The target is the sigma 54 modulation protein / S30EA ribosomal protein, or one domain of it, with the sequence: MRLEMHGLKYELDDPLKDHIERRLRSALGRLEGRIDRVTVTLTDVNGPRGGPDKRCRIAVSLAPRGGVIVTGVGSDPFALVSRAASRAGRATRRALDRRRRTSARTVCLS

The starting binder is an antibody Fv with these heavy and light chains: VH: QVQLVQSGAEVKKPGSSVKVSCKASGGTFTDYYDHWVRQAPGQGLEYLGYILAGYDYINYNEKFKGRVTITADKSTSTAYMELSSLRSEDTAVYYCARVVYINGRPLQEYWGQGTMVTVSS VL: DVVMTQSPLSLPVTLGQPASISCRSSQSLSSLTFYASLYWFQQRPGQSPRRLIYKISNRDSGVPDRFSGSGSGTDFTLKISRVEAEDVGVYYCMQHSSSSTTFGQGTKLEIK

Computed backbone of the complex, before any changes:
Amino acid sequence: MRLEMHGLKYELDDPLKDHIERRLRSALGRLEGRIDRVTVTLTDVNGPRGGPDKRCRIAVSLAPRGGVIVTGVGSDPFALVSRAASRAGRATRRALDRRRRTSARTVCLS
Amino acid sequence: QVQLVQSGAEVKKPGSSVKVSCKASGGTFTDYYDHWVRQAPGQGLEYLGYILAGYDYINYNEKFKGRVTITADKSTSTAYMELSSLRSEDTAVYYCARVVYINGRPLQEYWGQGTMVTVSS
Amino acid sequence: DVVMTQSPLSLPVTLGQPASISCRSSQSLSSLTFYASLYWFQQRPGQSPRRLIYKISNRDSGVPDRFSGSGSGTDFTLKISRVEAEDVGVYYCMQHSSSSTTFGQGTKLEIK
């Protein structure tokens, strides 16, 4: 699977990129043959105000078609990524299970 | 002027442990991570790991997993590296390096002067 | 682990002439399954290392513009457009990924 990482108004440093890859590999690695691409976007949503000021969006593109999207918000980017990756793993498994029966595409929002 | 000051040289016996400190002076640091690197005499650089100050996030080189412990005390701006079960091949100069970042961008890098650790019987 | 191989290991250069140092990784640093970054460090005689280049081609603060980094995949290069006396030292490439962080063997730059 391809892994893409983006920061919007938020620069990703090496420790955070390490964490993103580790959490996604843990959550999705067993499903790797069914995944084309995973795109992670971290966004600064409040600017310099503080508080829960980061949003994490994980989009999982499935082979041959379909996908899931999860989003979350928080102030600690490491915890935010951990929660979002875990939810992405569960959403992907649910989407693949429905696909075996009647091929249903799931969009997961939170 | 910002300086990272490391603890003094140490001579250790095989099987013992060493703990090297790295303290910042002359600055205020809020968002930073501390790396540890070593250099055996006449040899190249070898990476040990890092700690992200203020978070419970530490990354170790797999080669040293189980023998290296990296900690930090943000209130004193001090990082620590402990290496256990010392062997003669652990003889090296040990360096700390601090990377200060803003909005995820690595802005400034500081290096300690190095700490010679000699392991001999 | 990703092995980083530098060439040459010894580089005598005439003052004012260009220098080029090659670094090759045992795996592509643009793999589809993990993220990796490439760095260049300088260690002058008797001194601690200093970062020159991060993320392949970005010069660190205070690094002269005669230093440039380039490359992709498995092949990376540090260039010095005109070598000065202060450039004497050992140059290391380093990769950082979620699985490992490894240095090349070093390239010793000397003025001949």
């Amino acid at each position: 699977m391809r892994l893409e990482m983006h920061g919007l108004k938020y620069e990703l440093d090496d420790p955070l990129k390490d964490h993103i890859e580790r959490r996604l590999r843990s959550a999705l690695g067993r499903l790797e043959g069914r995944i084309d691409r995973v795109t992670v976007t971290l966004t600064d949503v409040n600017g310099p105000r503080g508080g829960p000021d980061k949003r994490c969006r994980i989009a999982v593109s499935l082979a041959p078609r379909g996908g899931v999207i999860v989003t979350g918000v928080g102030s600690d980017p490491f915890a935010l990524v951990s929660r979002a990756a875990s939810r992405a793993g569960r959403a992907t498994r649910r989407a693949l299970d429905r696909r075996r029966r009647t091929s249903a595409r799931t969009v997961c929002l939170s | 002027q910002v300086q990272l000051v490391q603890s003094g040289a140490e001579v250790k016996k095989p099987g013992s442990s060493v703990k090297v400190s790295c303290k910042a002076s002359g600055g205020t640091f809020t968002d930073y991570y501390d790396h540890w690197v070593r250099q055996a005499p006449g040899q190249g650089l070898e990476y040990l790991g890092y700690i992200l100050a203020g978070y419970d996030y530490i990354n170790y080189n797999e080669k040293f997993k189980g023998r290296v412990t990296i900690t930090a005390d943000k209130s004193t701006s001090t990082a620590y590296m402990e290496l256990s079960s010392l062997r003669s091949e652990d003889t090296a100069v040990y360096y700390c390096a601090r990377v200060v970042y803003i909005n995820g961008r690595p802005l400034q890098e500081y290096w300690g002067q190095g700490t010679m650790v000699t392991v001999s019987s | 682990d990703v092995v980083m191989t530098q060439s040459p290991l010894s580089l005598p250069v005439t003052l004012g002439q260009p220098a080029s140092i090659s670094c090759r990784s045992s795996q592509s640093l643009s793999s589809l399954t993990f993220y990796a970054s490439l760095y260049w460090f300088q260690q002058r005689p008797g001194q601690s290392p200093r970062r020159l280049i991060y993320k392949i081609s970005n010069r660190d603060s205070g690094v002269p513009d005669r230093f440039s980094g380039s490359g992709s995949g498995t092949d990376f290069t540090l260039k010095i457009s005109r070598v000065e006396a202060e450039d004497v030292g050992v140059y290391y490439c380093m990769q950082h990924s979620s699985s490992s962080t490894t240095f090349g063997q070093g390239t010793k730059l000397e003025i001949k």

The site centers on a loop and the helix that follows it. Here the target presents an acidic run of E11, D13, D14, D18 and E21, interrupted by the basic K17, while P15, H19 and F78 offer a surface for aromatic packing. Numbering is sequential along each chain; binder residues are marked heavy or light, and unmarked residues belong to the target. All structures and changes in binding described here are computational predictions rather than experimental observations. Each mutant is made from, and compared with, the best design so far.

## Heavy P106Y

Heavy P106, in CDR-H3, has no steady contact with the target. Its replacement by tyrosine ranks better and is carried forward. The tyrosine makes no lasting contact either, but heavy R105 moves its packing from E11 to K9, heavy N103 loses its backbone hydrogen bond with E11, and light S37 gains a hydrogen bond to K17. Removing the rigid proline may let the loop settle differently.

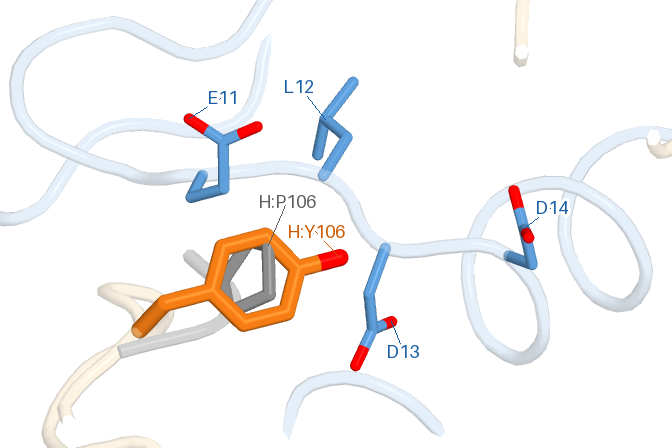
Heavy P106Y near target E11 to D14, with the old binder laid onto the new pose, the old side chain gray, the new one orange and target residues blue. In every panel, a dashed line is a polar contact in that particular model; the text goes by what most predictions agree on, which may be fewer bonds.

## Heavy R105E

Heavy R105, also in CDR-H3, lies against K9, hydrogen-bonds to its backbone and forms a salt bridge with D44. Glutamate here is predicted to be severely damaging, and the mutant cannot be placed reliably on the target. Reversing the charge probably turns attraction to D44 into repulsion.

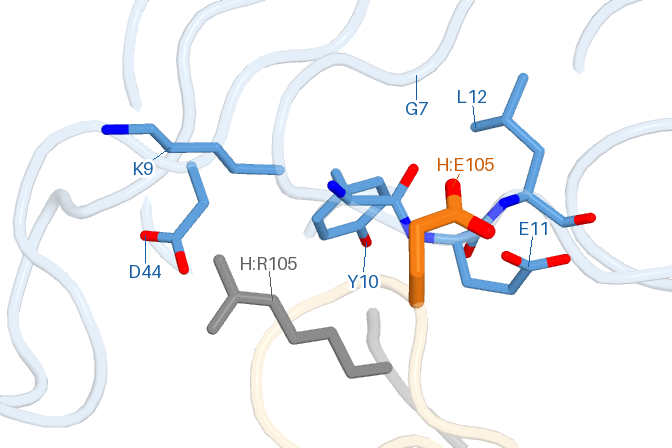
Heavy R105E laid onto the earlier pose, near target K9, E11 and D44.

## Heavy Y55Q

In CDR-H2, heavy Y55 hydrogen-bonds to D76 and rests against D76 and F78. Substitution with glutamine is predicted to be tolerated, but is not kept. Glutamine holds none of these contacts steadily, which suggests that they contribute little.

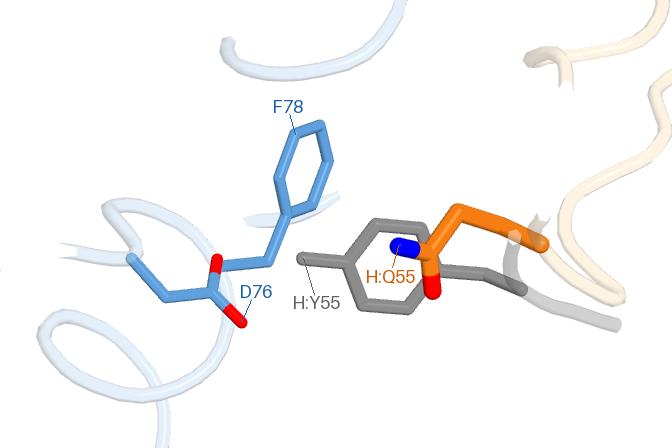
Heavy Y55Q beside target D76 and F78.

## Light S98H

Light S98 in CDR-L3 forms a hydrogen bond with E21. The histidine mutant ranks far worse and has no dependable binding geometry. An imidazole ring may be too bulky this close to the target helix.

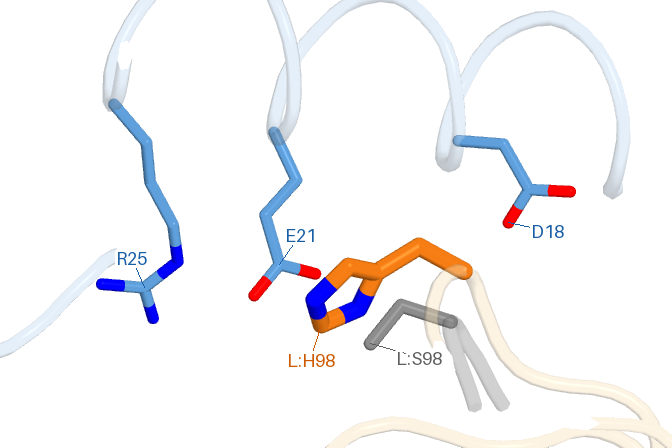
Light S98H with target D18, E21 and R25.

## Heavy Y101W

Heavy Y101 in CDR-H3 both packs against and hydrogen-bonds to D13. Tryptophan ranks about the same, and tyrosine stays. The indole preserves both interactions and adds packing on E11, so either polar aromatic appears to serve.

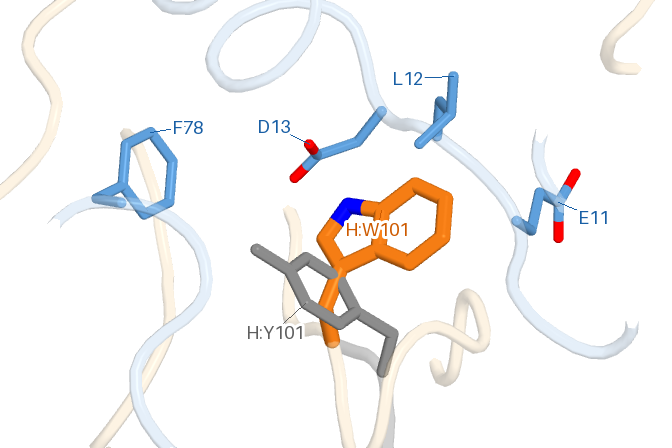
Heavy Y101W near target E11, L12, D13 and F78.

## Heavy Y57D

Heavy Y57 in CDR-H2 lies against H19 and F78 and hydrogen-bonds to the H19 backbone. Aspartate is computed to be strongly unfavorable, leaving the binder's placement uncertain. Loss of the ring's packing is a likely cause, perhaps compounded by a new negative charge near D18.

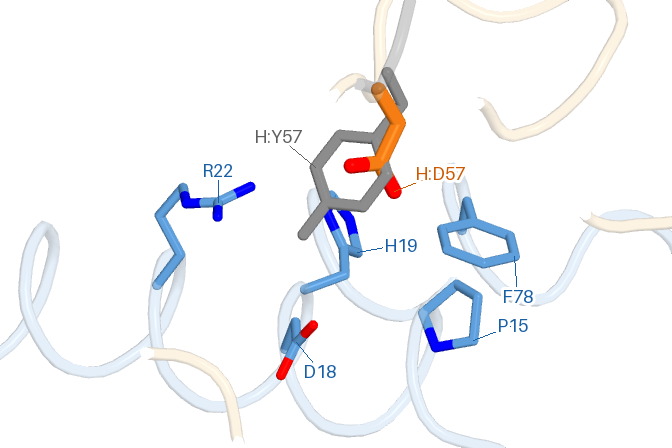
Heavy Y57D laid onto the earlier pose, near target D18, H19, R22 and F78.

## Light H96Y

Light H96 in CDR-L3 sits against D14 and D18, with a hydrogen bond to the latter. With tyrosine in its place, the design ranks far worse, and no reliable complex emerges. The longer side chain probably cannot reproduce histidine's fit against these aspartates, which lie one helical turn apart.

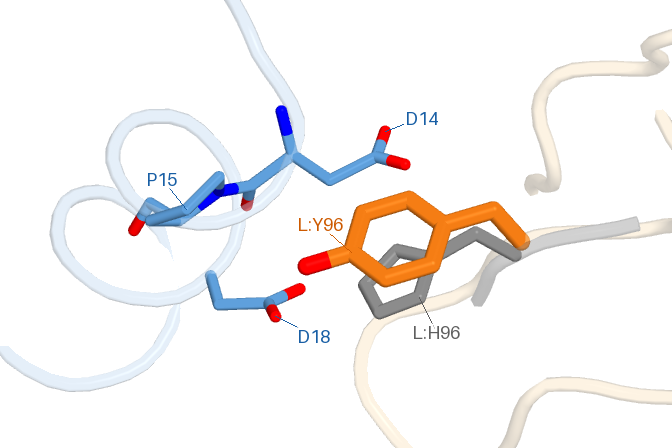
Light H96Y laid onto the earlier pose, beside target D14, P15 and D18.

## Light Y35F

Light Y35 in CDR-L1 packs against M5, and phenylalanine removes only its hydroxyl. The substitution is predicted to be highly damaging, with no well-defined pose. The M5 contact does not explain this, though the hydroxyl may be needed near polar neighbors such as K17 and E21.

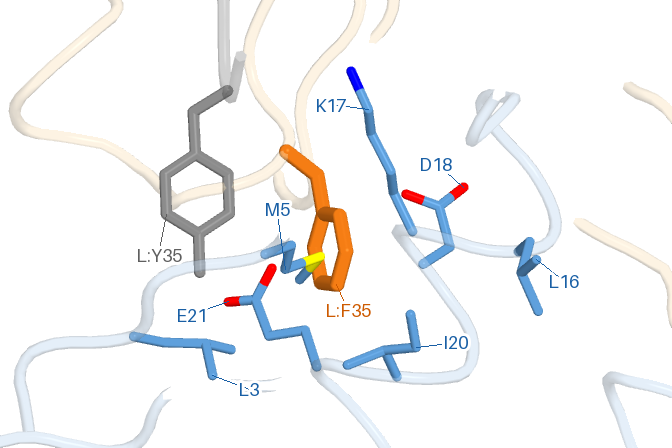
Light Y35F laid onto the earlier pose, near target M5, K17 and E21.

## Light S98G

Glycine removes the side chain of light S98, which hydrogen-bonds to E21. The change is computed to be neutral and is not adopted. Glycine only grazes D18, so the bond to E21 seems dispensable. Together with the histidine mutant, this suggests that small size matters more here than hydrogen bonding.

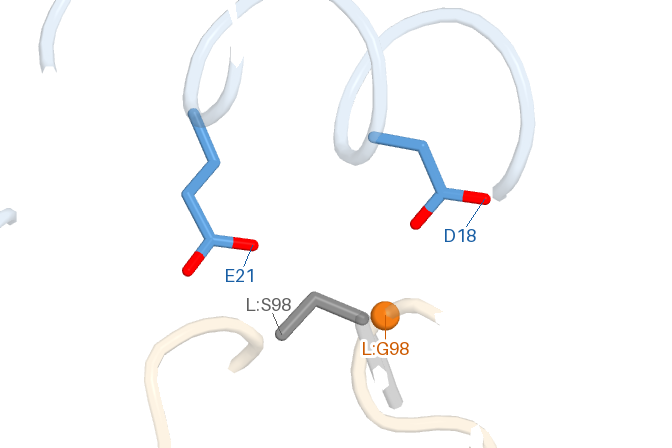
Light S98G beside target D18 and E21.

## Light L32R

Light L32 in CDR-L1 makes glancing contact with L3 and E4. Arginine ranks far worse, and the binder's position becomes uncertain. Such slight contacts do not account for so large an effect; a long, charged side chain may disturb the way this loop meets the target strand.

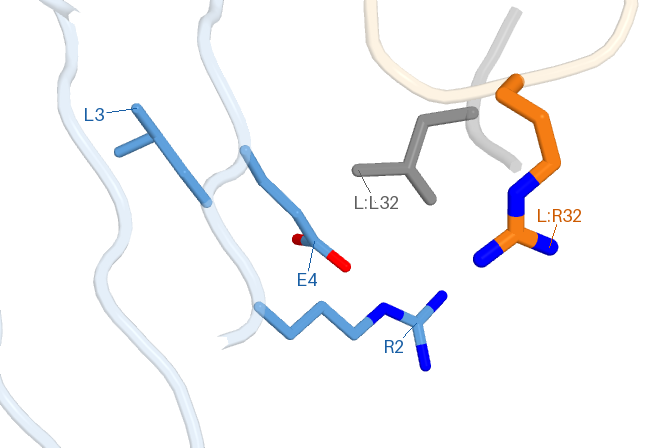
Light L32R near target R2, L3 and E4.

## Heavy Y57T

Threonine puts a small, uncharged side chain in place of heavy Y57, which contacts H19 and F78. This substitution is computed to be very unfavorable and yields no trustworthy pose. Since neutral threonine and acidic aspartate both fare badly, the missing tyrosine is a better explanation than charge.

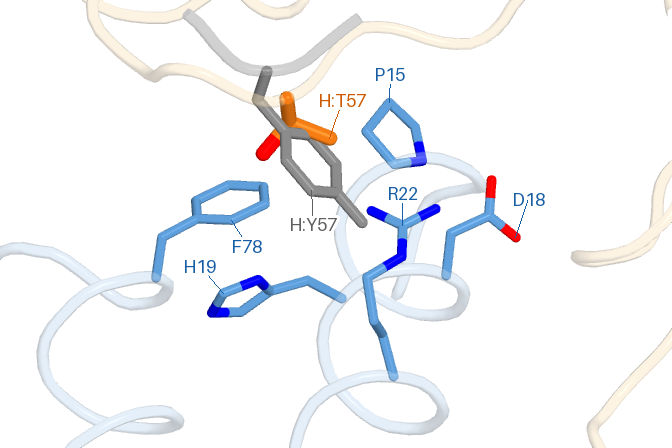
Heavy Y57T laid onto the earlier pose, near target P15, H19 and F78.

## Light K55H

Light K55 in CDR-L2 forms a salt bridge with E11. Histidine is predicted to be advantageous and enters the best design so far. It hydrogen-bonds to both E11 and D13, while heavy Y33 gains a hydrogen bond to D13. The lysine lies close to K17 in the starting complex, so a largely neutral histidine may relieve repulsion while still engaging the acidic loop.

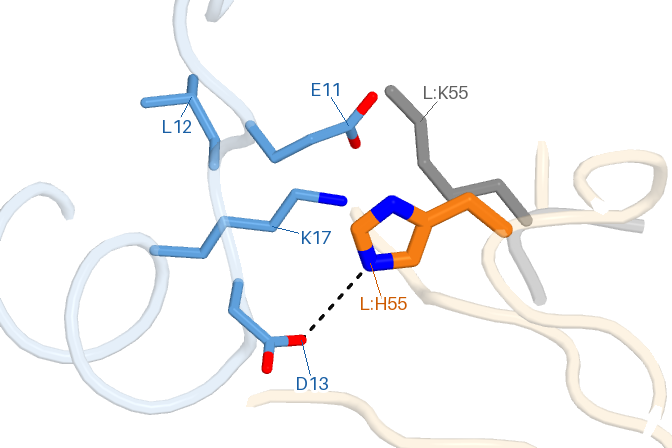
Light K55H among target E11, L12, D13 and K17.

## Light Y39A

Light Y39 in CDR-L1 hydrogen-bonds to D13 and D14 and rests against D14. Truncation to alanine ranks worse. Alanine has no steady target contact, and the hydrogen bonds from light S37 to K17 and light H55 to E11 also disappear. Heavy R105 gains contacts with E11 and D44, but these apparently cannot replace the tyrosine's reach to the two aspartates.

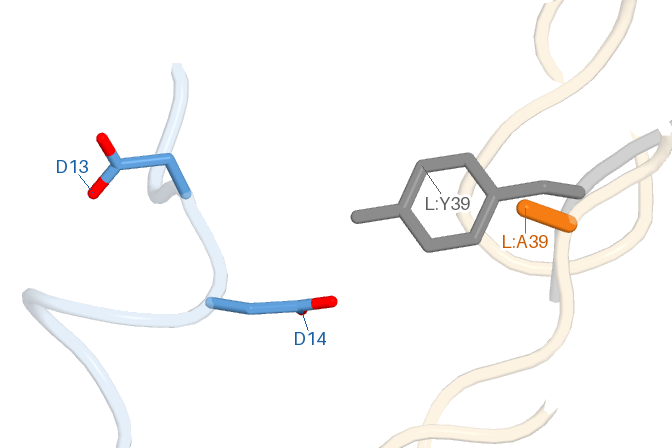
Light Y39A beside target D13 and D14.

## Light S37W

Light S37 in CDR-L1 forms hydrogen bonds with D14 and K17. Tryptophan is predicted to be severely damaging. It packs against M5 and K17, and the binder shifts. Heavy Y101 and light H55 each gain contact, but light Y35 no longer packs on K17, nor light Y39 on D14, and heavy Y33 loses its bond to D13. The indole probably needs more room than this polar site allows.

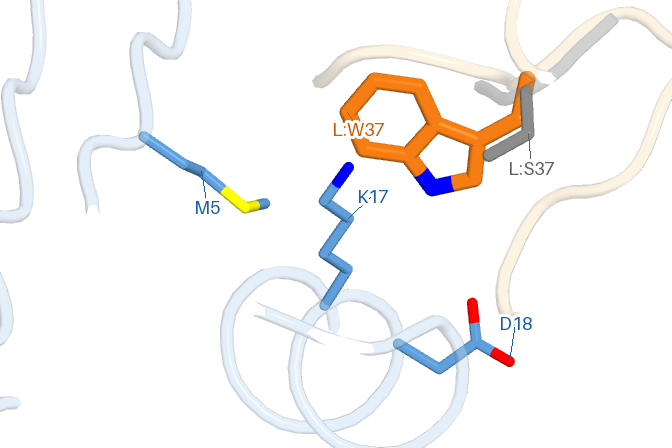
Light S37W near target M5, K17 and D18, with the old binder laid onto the new pose.

## Heavy G54K

Heavy G54 in CDR-H2 makes no persistent contact with the target. The lysine mutant ranks far better and becomes the best design so far. Lysine has no steady contact either. Elsewhere, heavy Y101 gains packing on D13, heavy R105 a backbone hydrogen bond with E11, and light H55 a hydrogen bond to K17, while heavy Y33 loses its bond to D13. The effect appears indirect, perhaps through a less flexible loop or long-range attraction to the acidic site.

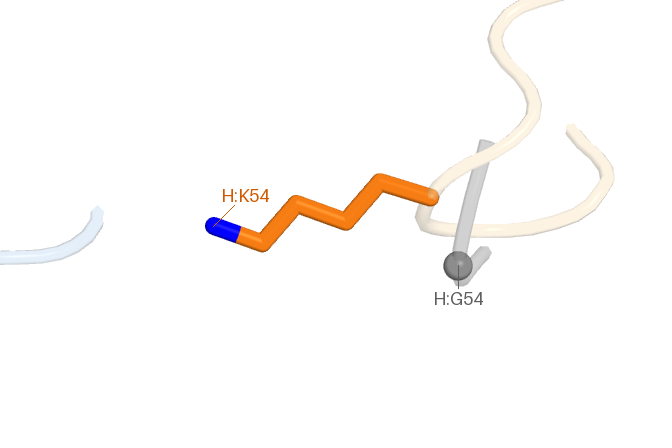
Heavy G54K, with no target residue close enough to be drawn.

## Light H55E

Light H55 now packs against and hydrogen-bonds to E11 and K17, and also bonds to the L12 backbone. Glutamate is predicted to be tolerated, with no clear gain, so histidine is retained. A salt bridge with K17 replaces the earlier network. That both residues serve supports the inference that lysine's positive charge is a liability at this position.

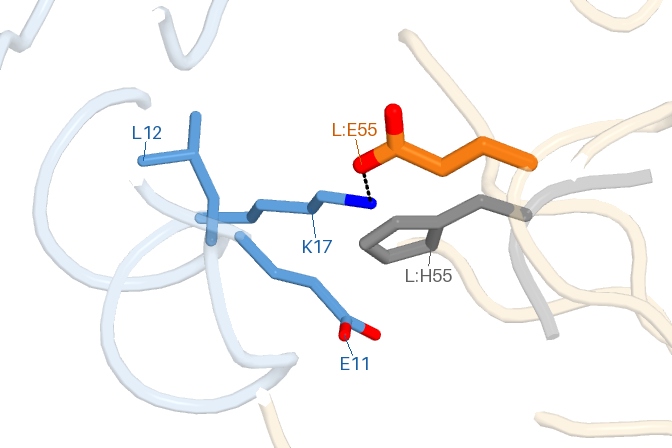
Light H55E near target E11, L12 and K17.

## Heavy Y33R

Heavy Y33 in CDR-H1 lies against D13 and P15. Arginine is computed to be unfavorable and is not kept, although it touches both residues and adds a salt bridge with D13. The contacts alone do not explain the decline; a flat ring may suit P15 better than a flexible, charged side chain.

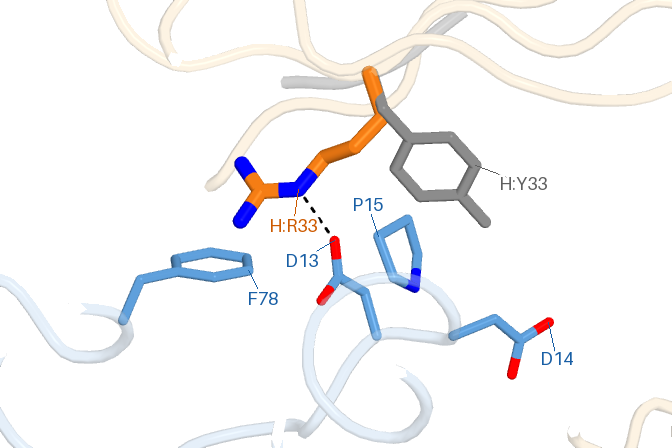
Heavy Y33R near target D13, D14, P15 and F78.

## The resulting design

The best design overall carries heavy P106Y, light K55H and heavy G54K. It ranks far better than the start, and its interface is predicted with confidence. Its sequences are: VH: QVQLVQSGAEVKKPGSSVKVSCKASGGTFTDYYDHWVRQAPGQGLEYLGYILAKYDYINYNEKFKGRVTITADKSTSTAYMELSSLRSEDTAVYYCARVVYINGRYLQEYWGQGTMVTVSS VL: DVVMTQSPLSLPVTLGQPASISCRSSQSLSSLTFYASLYWFQQRPGQSPRRLIYHISNRDSGVPDRFSGSGSGTDFTLKISRVEAEDVGVYYCMQHSSSSTTFGQGTKLEIK

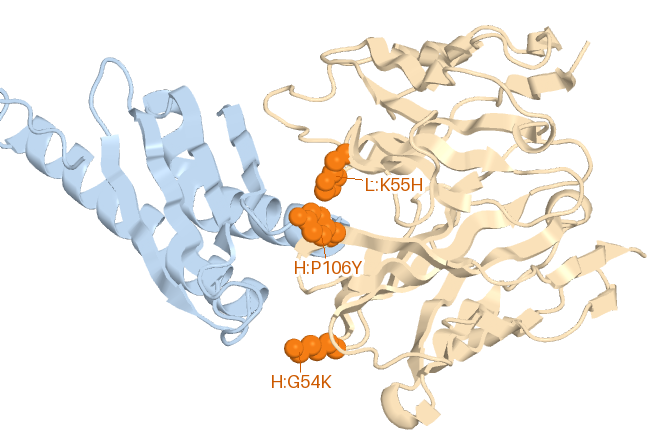
The final complex, with the target pale blue, the binder pale orange and the side chains that differ from the start as orange spheres.

The predictions favor a binder that meets this acidic site mainly with polar aromatic and small hydrogen-bonding side chains. Along the helix, these are light Y39 and light H96 at D14 and D18, light S37 between D14 and K17, and light Y35, whose hydroxyl appears important and which hydrogen-bonds to E21 in the final complex. Heavy Y57 supplies a ring against H19 and F78, heavy Y33 another against P15, and heavy R105 a positive charge toward D44.

There is more latitude at heavy 55 (tyrosine or glutamine), heavy 101 (tyrosine or tryptophan) and light 98 (serine or glycine). Near K17, light 55 favors histidine or glutamate over lysine. Lysine at heavy 54 and tyrosine at heavy 106 are preferred even without steady target contacts. The predictions disfavor bulk at light 37, 96 and 98, loss of the tyrosines at heavy 57, light 35 and light 39, and charge reversal at heavy 105. They also disfavor arginine at heavy 33 and light 32, so even against an acidic site, the value of added positive charge depends on where it is placed.